# Designing a nanobody against a bacterial SnoaL-like domain-containing protein

Target sequence: MSIASTQEYNAVIDVLHKYLEGSNGNVELLKEAFHDNAIINGRPIQALYDAVVRKGQINSTSRVDYLDIVGNVASARTVIENWHGYNFVEYQHLVKDKNGWKITSKTYTEIKLD

Starting nanobody, numbered sequentially along the chain: QVQLQESGGGLEQPGGSLRLSCATSGVTSTSHVLGWYRQAPGKQRELVATFRRDGRPGYADFVEGRFTISRDNAKNTVYLQMNGLRPEDTAVYYCHADLGDFNDPFGNDYWGQGTQVTVSS

All structures and all effects of mutation described here are computed predictions, not measurements.

## CDR2 and the base of CDR3

The first candidate is Arg56Ala/Gly58Lys, in the binder's CDR2. Arg56 hydrogen-bonds to the backbone of target Leu113, and Gly58 grazes target Asn82. Under these mutations, predicted affinity goes down sharply from that of the starting design, which remains the incumbent. The variant cannot be placed reliably on the target. A lost hydrogen bond or crowding by lysine could be responsible, but the two are not separated.

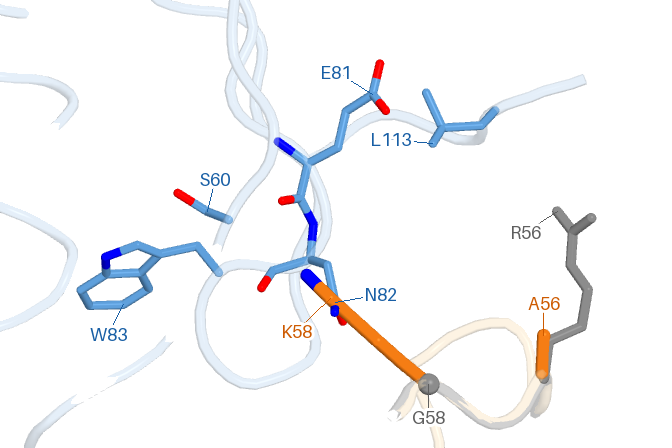
Arg56Ala/Gly58Lys laid onto the starting pose, with old side chains gray, new ones orange, and target residues, including Asn82 and Leu113, blue. Each close-up shows one of several predicted models, with close polar atoms joined by dashes; only those that persist from model to model count as bonds in the text.

In CDR3, Asp109Leu replaces a residue that forms salt bridges with target Arg54 and Lys55. Set against the incumbent, the variant is predicted to bind less well. Leucine lies against both residues but cannot pair with their charges, which probably explains the decline. Binder Pro105 and Phe106 also lose contact with target Phe88 and Tyr108, respectively.

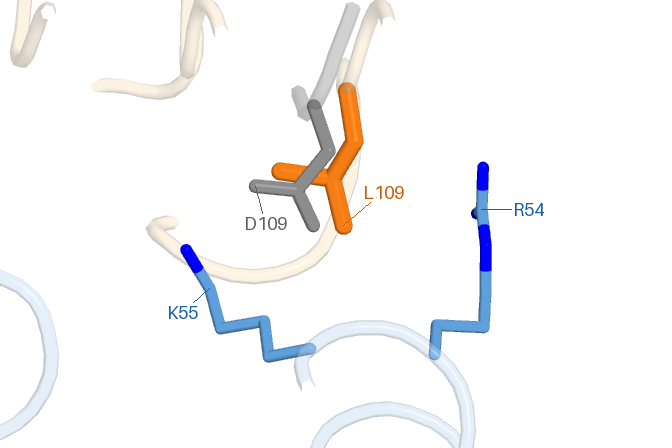
Asp109Leu beside target Arg54 and Lys55.

Arg53Tyr/Asn103Val alters both loops. In CDR2, Arg53 rests against target Tyr86 and forms a salt bridge with target Glu110, while CDR3's Asn103 only brushes target Arg43. Where these mutations are made, modelled affinity falls steeply. Neither new residue keeps a stable contact. Arg53 had more to lose and is the likelier cause, though the pair leaves this open.

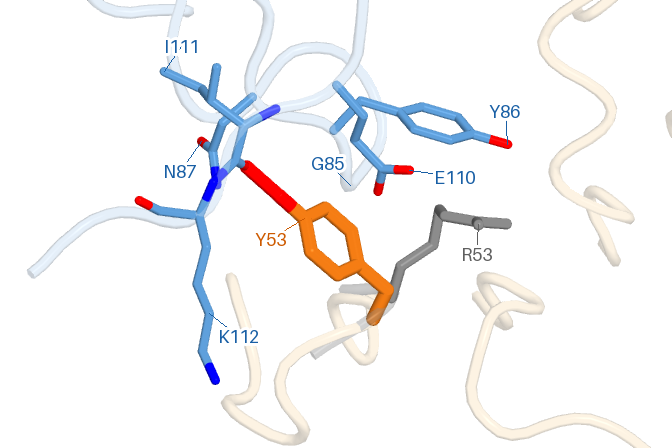
Arg53Tyr near target Gly85, Tyr86 and Glu110.

Asp109Glu lengthens the binder's acidic partner for target Arg54 and Lys55 by one methylene. Relative to the incumbent, predicted binding improves, and this candidate takes its place. Both salt bridges persist, although close packing with Lys55 does not. The longer side chain may meet these flexible, basic residues with better geometry.

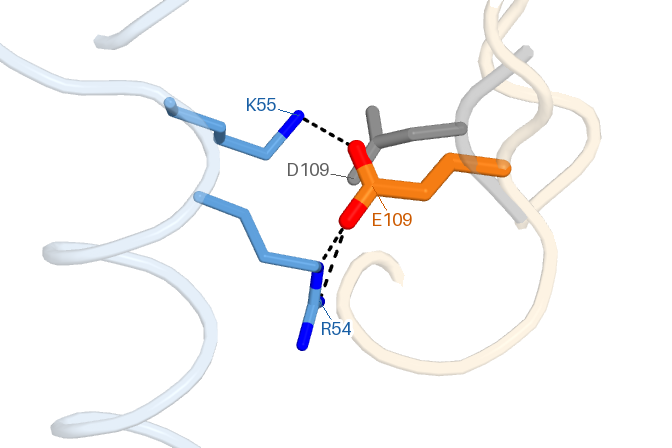
Asp109Glu with target Arg54 and Lys55.

Arg53Asp/Glu109Pro changes the binder residues that pair with target Glu110 and with target Arg54 and Lys55. Under this combination, computed affinity goes down greatly, and no dependable binding orientation emerges. Aspartate would bring a negative charge toward Glu110, while proline removes a charge and constrains the backbone. Either could be damaging.

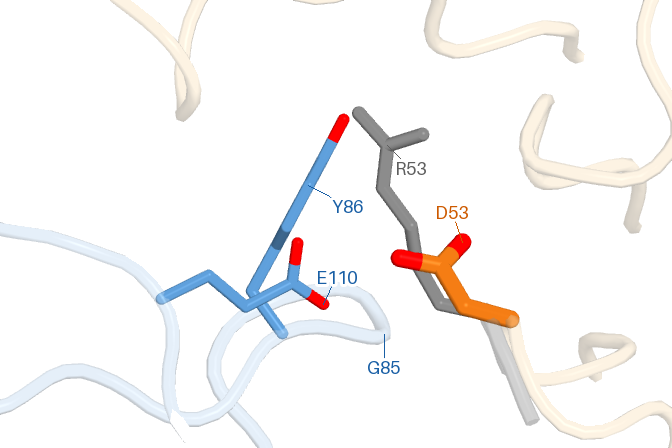
Arg53Asp laid onto the incumbent's pose, near target Gly85, Tyr86 and Glu110.

## The loops around target Tyr86

Arg53Asn/Asp98Tyr replaces two binder residues that touch target Tyr86. Arg53 also pairs with target Glu110; Asp98, in CDR3, hydrogen-bonds to Tyr86 and forms a salt bridge with target Lys55. Compared with the incumbent, the variant's predicted binding is far inferior. Its placement is uncertain, so one can only suppose that the lost charges or the bulky tyrosine disturb this region.

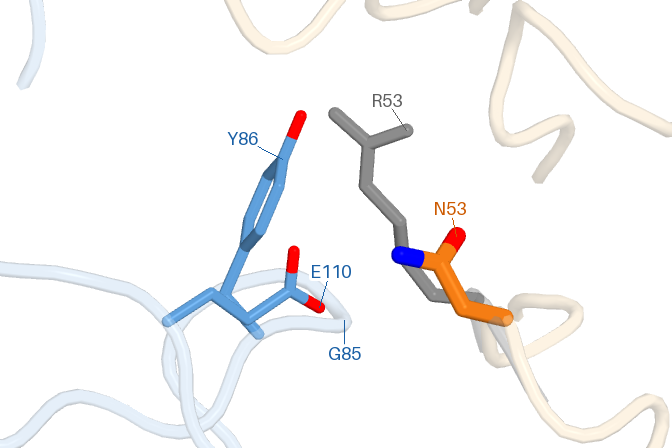
Arg53Asn laid onto the incumbent's pose, beside target Gly85, Tyr86 and Glu110.

Asp98Glu/Gly100Arg extends the binder acid that meets target Lys55 and Tyr86 and replaces a CDR3 glycine that skims Tyr86. With both in place, expected affinity drops a long way. Glu98 keeps the aspartate's contacts, and Arg100 lies against target Tyr86 and Phe88 and hydrogen-bonds to target Tyr108. However, binder Pro105 loses Tyr86 and Phe88, and binder Arg52 loses target Gly85. The new arginine may be displacing proline from the aromatic surface.

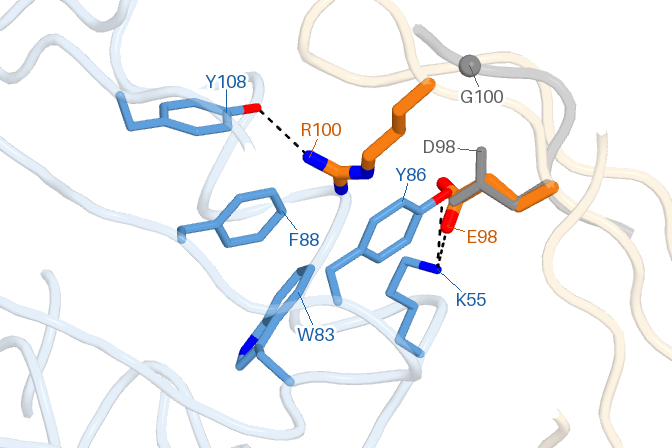
Asp98Glu/Gly100Arg among target Lys55, Trp83, Tyr86, Phe88 and Tyr108.

The next candidate is Arg52Gly/Phe102Asp. In the incumbent, CDR2's Arg52 hydrogen-bonds to target Asn82 and touches target Gly85, while CDR3's Phe102 leans on target Glu110. Predicted binding improves, and both mutations are carried forward. Gly52 retains only a faint contact with Gly85, but Asp102 stays against Glu110 and adds a backbone-to-backbone hydrogen bond with it. Binder Glu109 also settles against target Arg54. Since the new bond uses main-chain atoms, any benefit may come from loop shape rather than charge; neither mutation is tested alone.

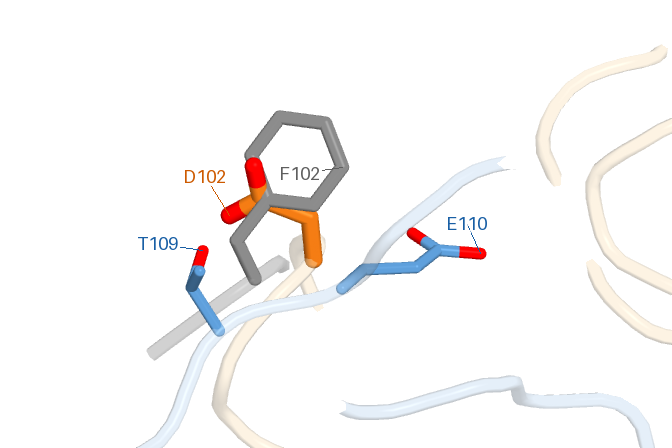
Phe102Asp alongside target Thr109 and Glu110.

Arg53Ile alters only the binder arginine that packs with target Tyr86 and Glu110, pairs with the latter's charge, and now shares a backbone hydrogen bond with target Gly85. Under this mutation, predicted affinity goes down. Isoleucine preserves the packing and the backbone bond but not the salt bridge, suggesting that the positive charge matters. Binder Glu109 also loses its packing with target Arg54.

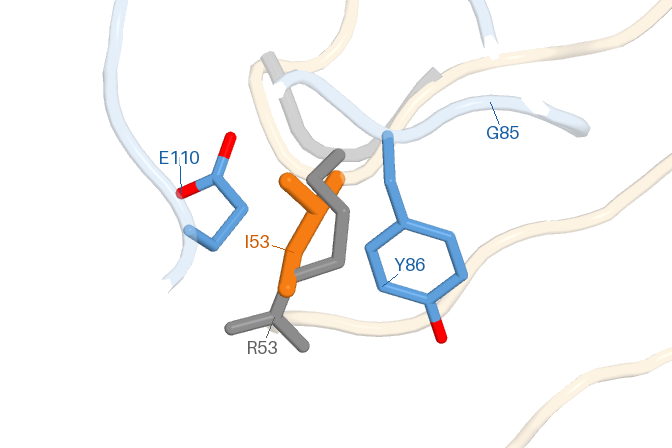
Arg53Ile with target Gly85, Tyr86 and Glu110.

## CDR3 and the target's aromatic surface

Asp98Arg/Pro105Gly replaces the binder's acidic partner for target Lys55 and Tyr86, along with a proline nestled among target Trp83, Tyr86, Phe88 and Tyr108. Set against the incumbent, its modelled binding is inferior. Arg98 touches Tyr86 and hydrogen-bonds to the backbone of target His84, but brings a positive charge close to Lys55. Gly105 leaves the aromatic rings, and binder Phe106 loses its hold on the target helix. Repulsion and lost packing plausibly outweigh new bonds from binder residues 100 and 101 to Tyr86.

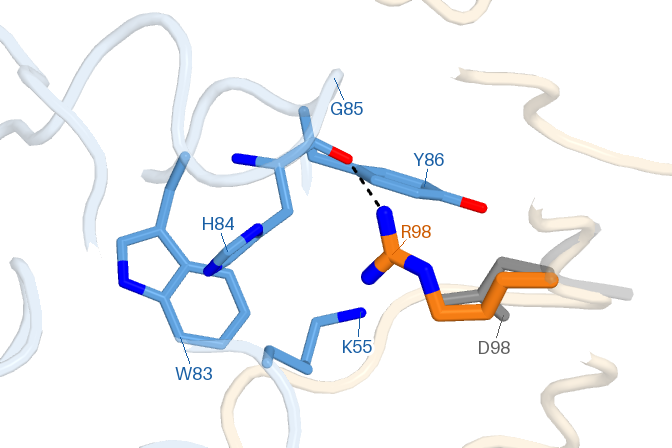
Asp98Arg near target Lys55, His84 and Tyr86.

Pro105Ile/Phe106Asp changes the same proline and its neighbor, which lies against target Leu48 and Ala51 and makes a backbone hydrogen bond to target Arg54. Here predicted affinity is roughly preserved, and the incumbent stays. Ile105 only grazes Arg54, Asp106 has no lasting contact, and binder Arg53 loses its packing. New backbone hydrogen bonds from binder Asp98 and Gly100 to target Tyr86 may compensate, but the contacts do not fully explain such tolerance.

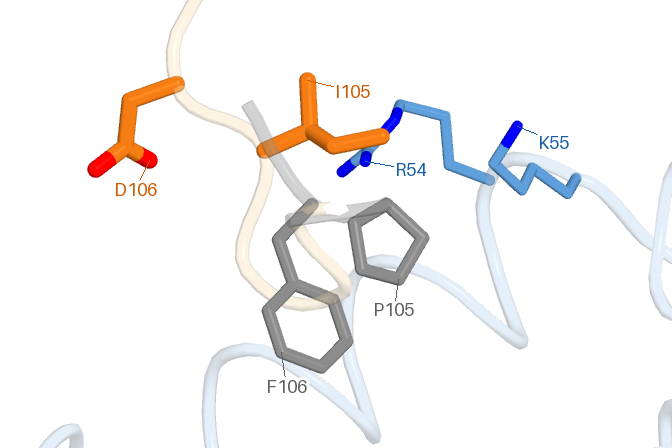
Pro105Ile/Phe106Asp near target Arg54 and Lys55, with the incumbent laid onto the new pose.

In Asp102Gln/Asn103Lys, the outgoing binder aspartate has a backbone bond with target Glu110, and the asparagine lightly meets target Asn41 and Tyr108. Relative to the incumbent, computed binding persists essentially unchanged, so the pair is not retained. Gln102 hydrogen-bonds to target Thr109 instead, and Lys103 remains peripheral. Binder Gly100 gains a backbone bond to target Tyr86 as binder Arg53 loses its packing. These exchanges may simply balance.

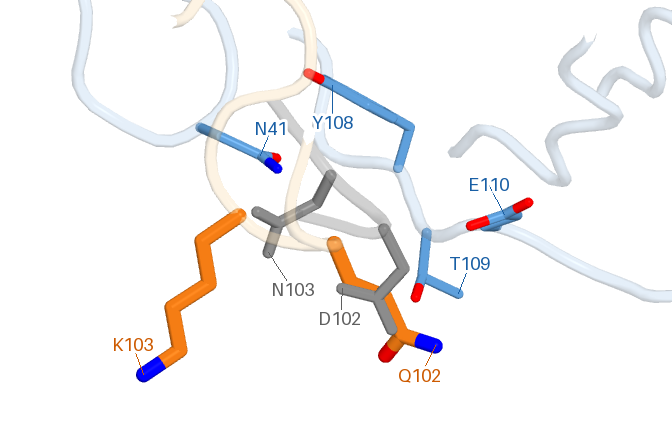
Asp102Gln/Asn103Lys with target Asn41, Tyr108, Thr109 and Glu110.

Arg53Leu/Phe106Ile puts aliphatic residues in place of the binder's partner for target Glu110 and the ring that meets target Leu48 and Ala51. Under these mutations, predicted affinity goes down severely, and the model finds no convincing arrangement of the complex. Losing the salt bridge probably contributes, but the decline exceeds that of Arg53Ile, so leucine's shape or the second mutation may add to it.

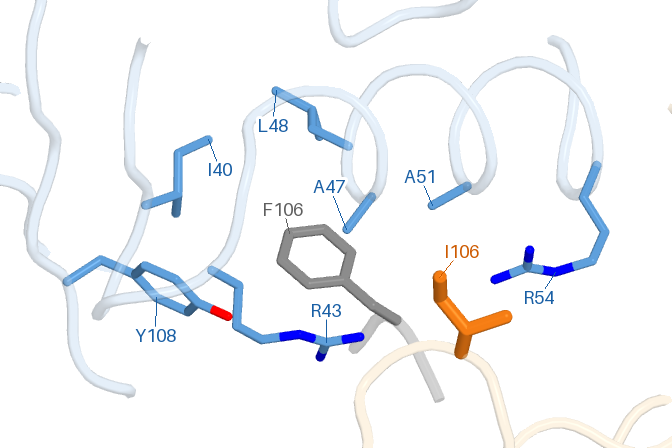
Phe106Ile laid onto the incumbent's pose, near target Ala47, Leu48, Ala51 and Arg54.

Gly100Val adds a small branched side chain where the binder just reaches target Tyr86. In predicted binding, the variant is hard to distinguish from the incumbent, which stands. Valine rests against Tyr86, and binder Thr50 gains contact with target His84, but binder Arg53 no longer packs with Tyr86 or target Glu110. One contact seems to be traded for another.

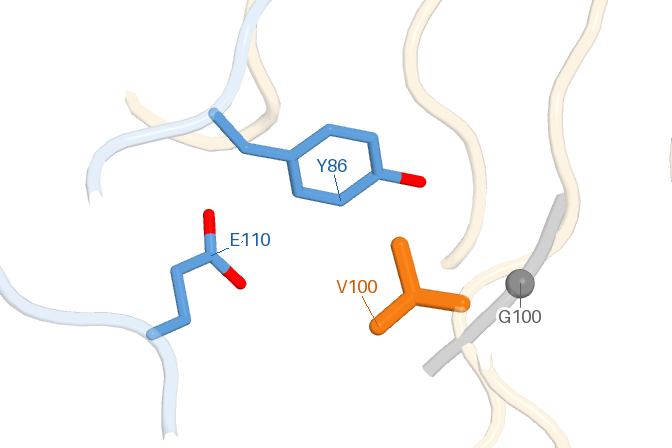
Gly100Val beside target Tyr86 and Glu110.

Asp98Asn neutralizes the binder residue that contacts target Lys55 and Tyr86, with little change in shape. Where this mutation is made, expected affinity is about the same, and the incumbent is kept. The salt bridge with Lys55 disappears, while the hydrogen bond and packing with Tyr86 survive. A compact polar fit against Tyr86 therefore appears more important than the charge.

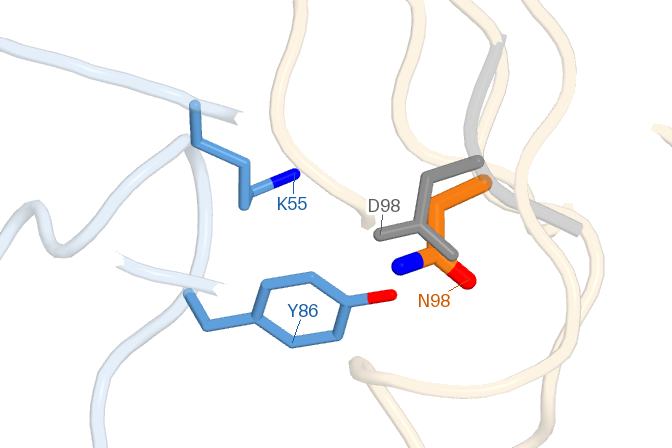
Asp98Asn with target Lys55 and Tyr86.

## CDR3 between the target's helix and strands

Arg53Thr/Phe106Asn introduces small polar residues where the binder meets target Tyr86 and Glu110, and target Leu48, Ala51 and Arg54. Relative to the incumbent, predicted binding deteriorates. Thr53 keeps the packing and backbone bond but exchanges the salt bridge for a hydrogen bond to Glu110. Asn106 hydrogen-bonds to Arg54 and gives up the nonpolar contacts, while binder Pro105 loses target Tyr108. As with isoleucine at position 53, the missing charge is a plausible cause, though not isolated here.

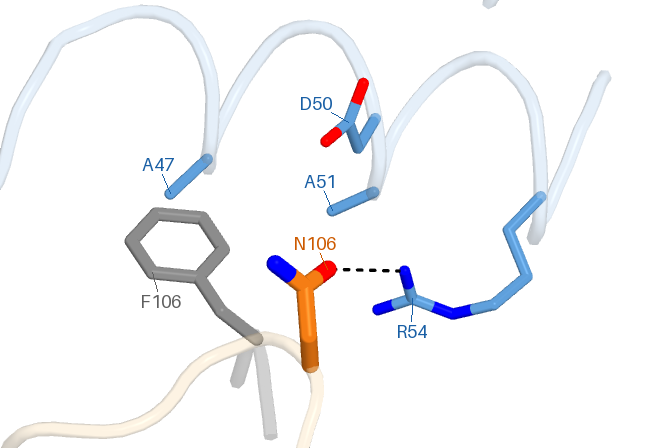
Phe106Asn near target Ala47, Asp50, Ala51 and Arg54, with the incumbent laid onto the new pose.

Asp98Leu/Gly100Asp removes the binder acid bonded to target Lys55 and Tyr86 and places one at the glycine bordering Tyr86. Under this pair, modelled affinity goes down by a wide margin. Leu98 touches Tyr86 but cannot hydrogen-bond to it. Asp100 makes such a bond, but sits close to the like charge of target Glu110. That repulsion and the loss of polarity at position 98 could both contribute.

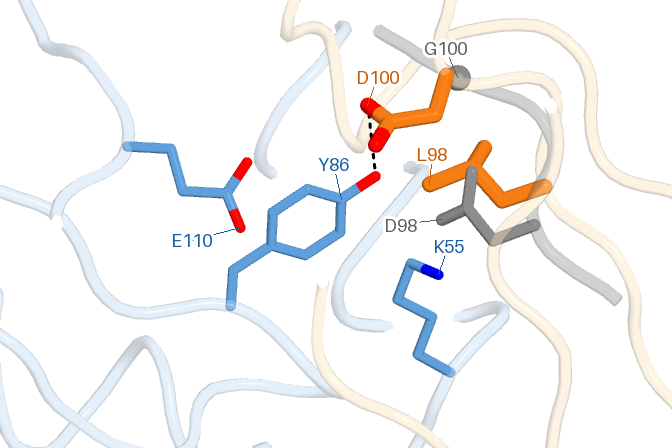
Asp98Leu/Gly100Asp among target Lys55, Tyr86 and Glu110.

Phe106Glu replaces the binder ring that lies along target Leu48 and Ala51. Set against the incumbent, it shows much the same predicted binding and is not adopted. Glutamate keeps only the Ala51 contact. Elsewhere, binder Arg56 bonds to the backbone of target Leu113, and binder Arg53 loses its packing. An aromatic ring thus appears dispensable at position 106.

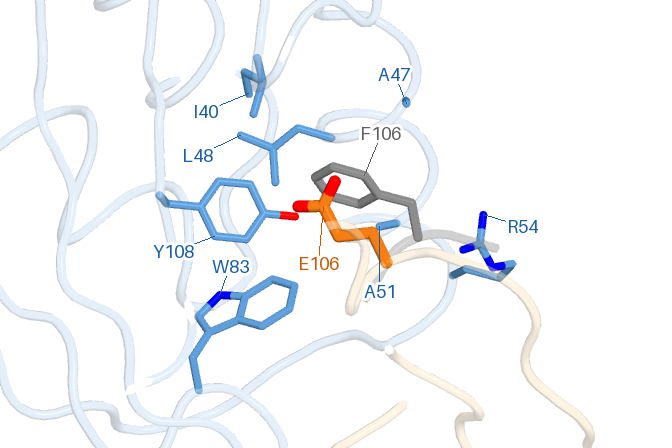
Phe106Glu near target Ala47, Leu48, Ala51 and Arg54.

Asp102Glu/Pro105Val changes the binder residue bonded to the backbone of target Glu110 and the proline among target Trp83, Tyr86, Phe88 and Tyr108. Where these mutations are made, predicted affinity climbs, giving a new incumbent. Glu102 keeps the backbone bond. Val105 touches all those rings except Trp83 and adds a backbone hydrogen bond to Tyr108, plausibly because valine has the amide hydrogen that proline lacks. Binder Asn103 gains a backbone bond to target Asn41 and contact with target Thr109. Together these may outweigh the loss of binder Glu109's salt bridge to target Lys55 and Phe106's backbone bond to target Arg54, although neither mutation can be credited alone.

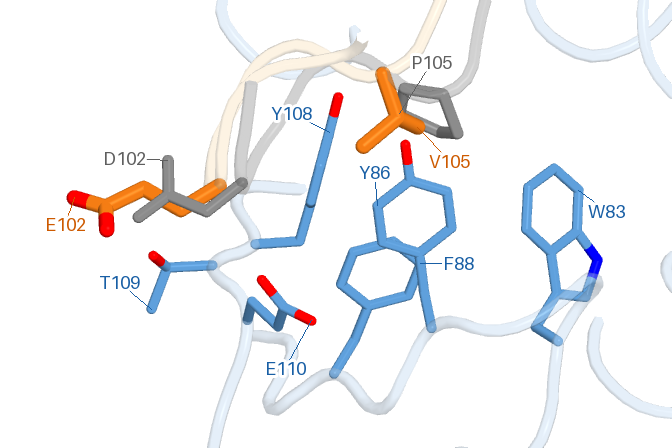
Asp102Glu/Pro105Val with target Trp83, Tyr86, Phe88, Tyr108, Thr109 and Glu110.

## What the target wants from a binder

The best design carries Arg52Gly/Phe102Glu/Pro105Val/Asp109Glu. Its interface is modelled with confidence, and it is predicted to bind far better than the starting nanobody.

Its sequence: QVQLQESGGGLEQPGGSLRLSCATSGVTSTSHVLGWYRQAPGKQRELVATFGRDGRPGYADFVEGRFTISRDNAKNTVYLQMNGLRPEDTAVYYCHADLGDENDVFGNEYWGQGTQVTVSS

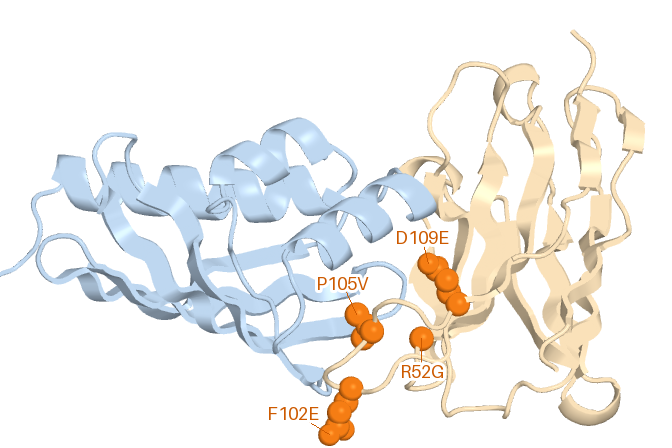
The whole final complex, with the target pale blue, the binder pale orange and side chains that differ from the start as orange spheres.

The predictions favor complementary charges at two binder positions: arginine at 53, facing target Glu110, and glutamate at 109, facing target Arg54. Every candidate that replaces Arg53 fares worse, though only Arg53Ile does so in isolation. At 109, glutamate outperforms aspartate, which outperforms leucine.

Around target Tyr86, they favor a compact hydrogen-bonding residue at binder position 98, either aspartate or asparagine, and glycine or valine at 100. Binder position 105 suits valine, which meets the target's aromatic surface while leaving its backbone free to bond. Binder residues 102 and 103 hydrogen-bond through their backbones and, like 106, appear to allow some choice of side chain. The framework contacts, including binder Tyr37 with target His84 and binder Arg45 and Leu47 with target Gln57, remain untested by mutation, as does the salt bridge from binder Asp104 to target Arg43.

The predictions argue against uncharged residues at binder positions 53 and 109. More tentatively, since the evidence comes from paired mutations, they disfavor a positive charge beside target Lys55, an acidic side chain at 100 near target Glu110, bulky residues at 98 or 100, and changing 56 and 58 together to alanine and lysine.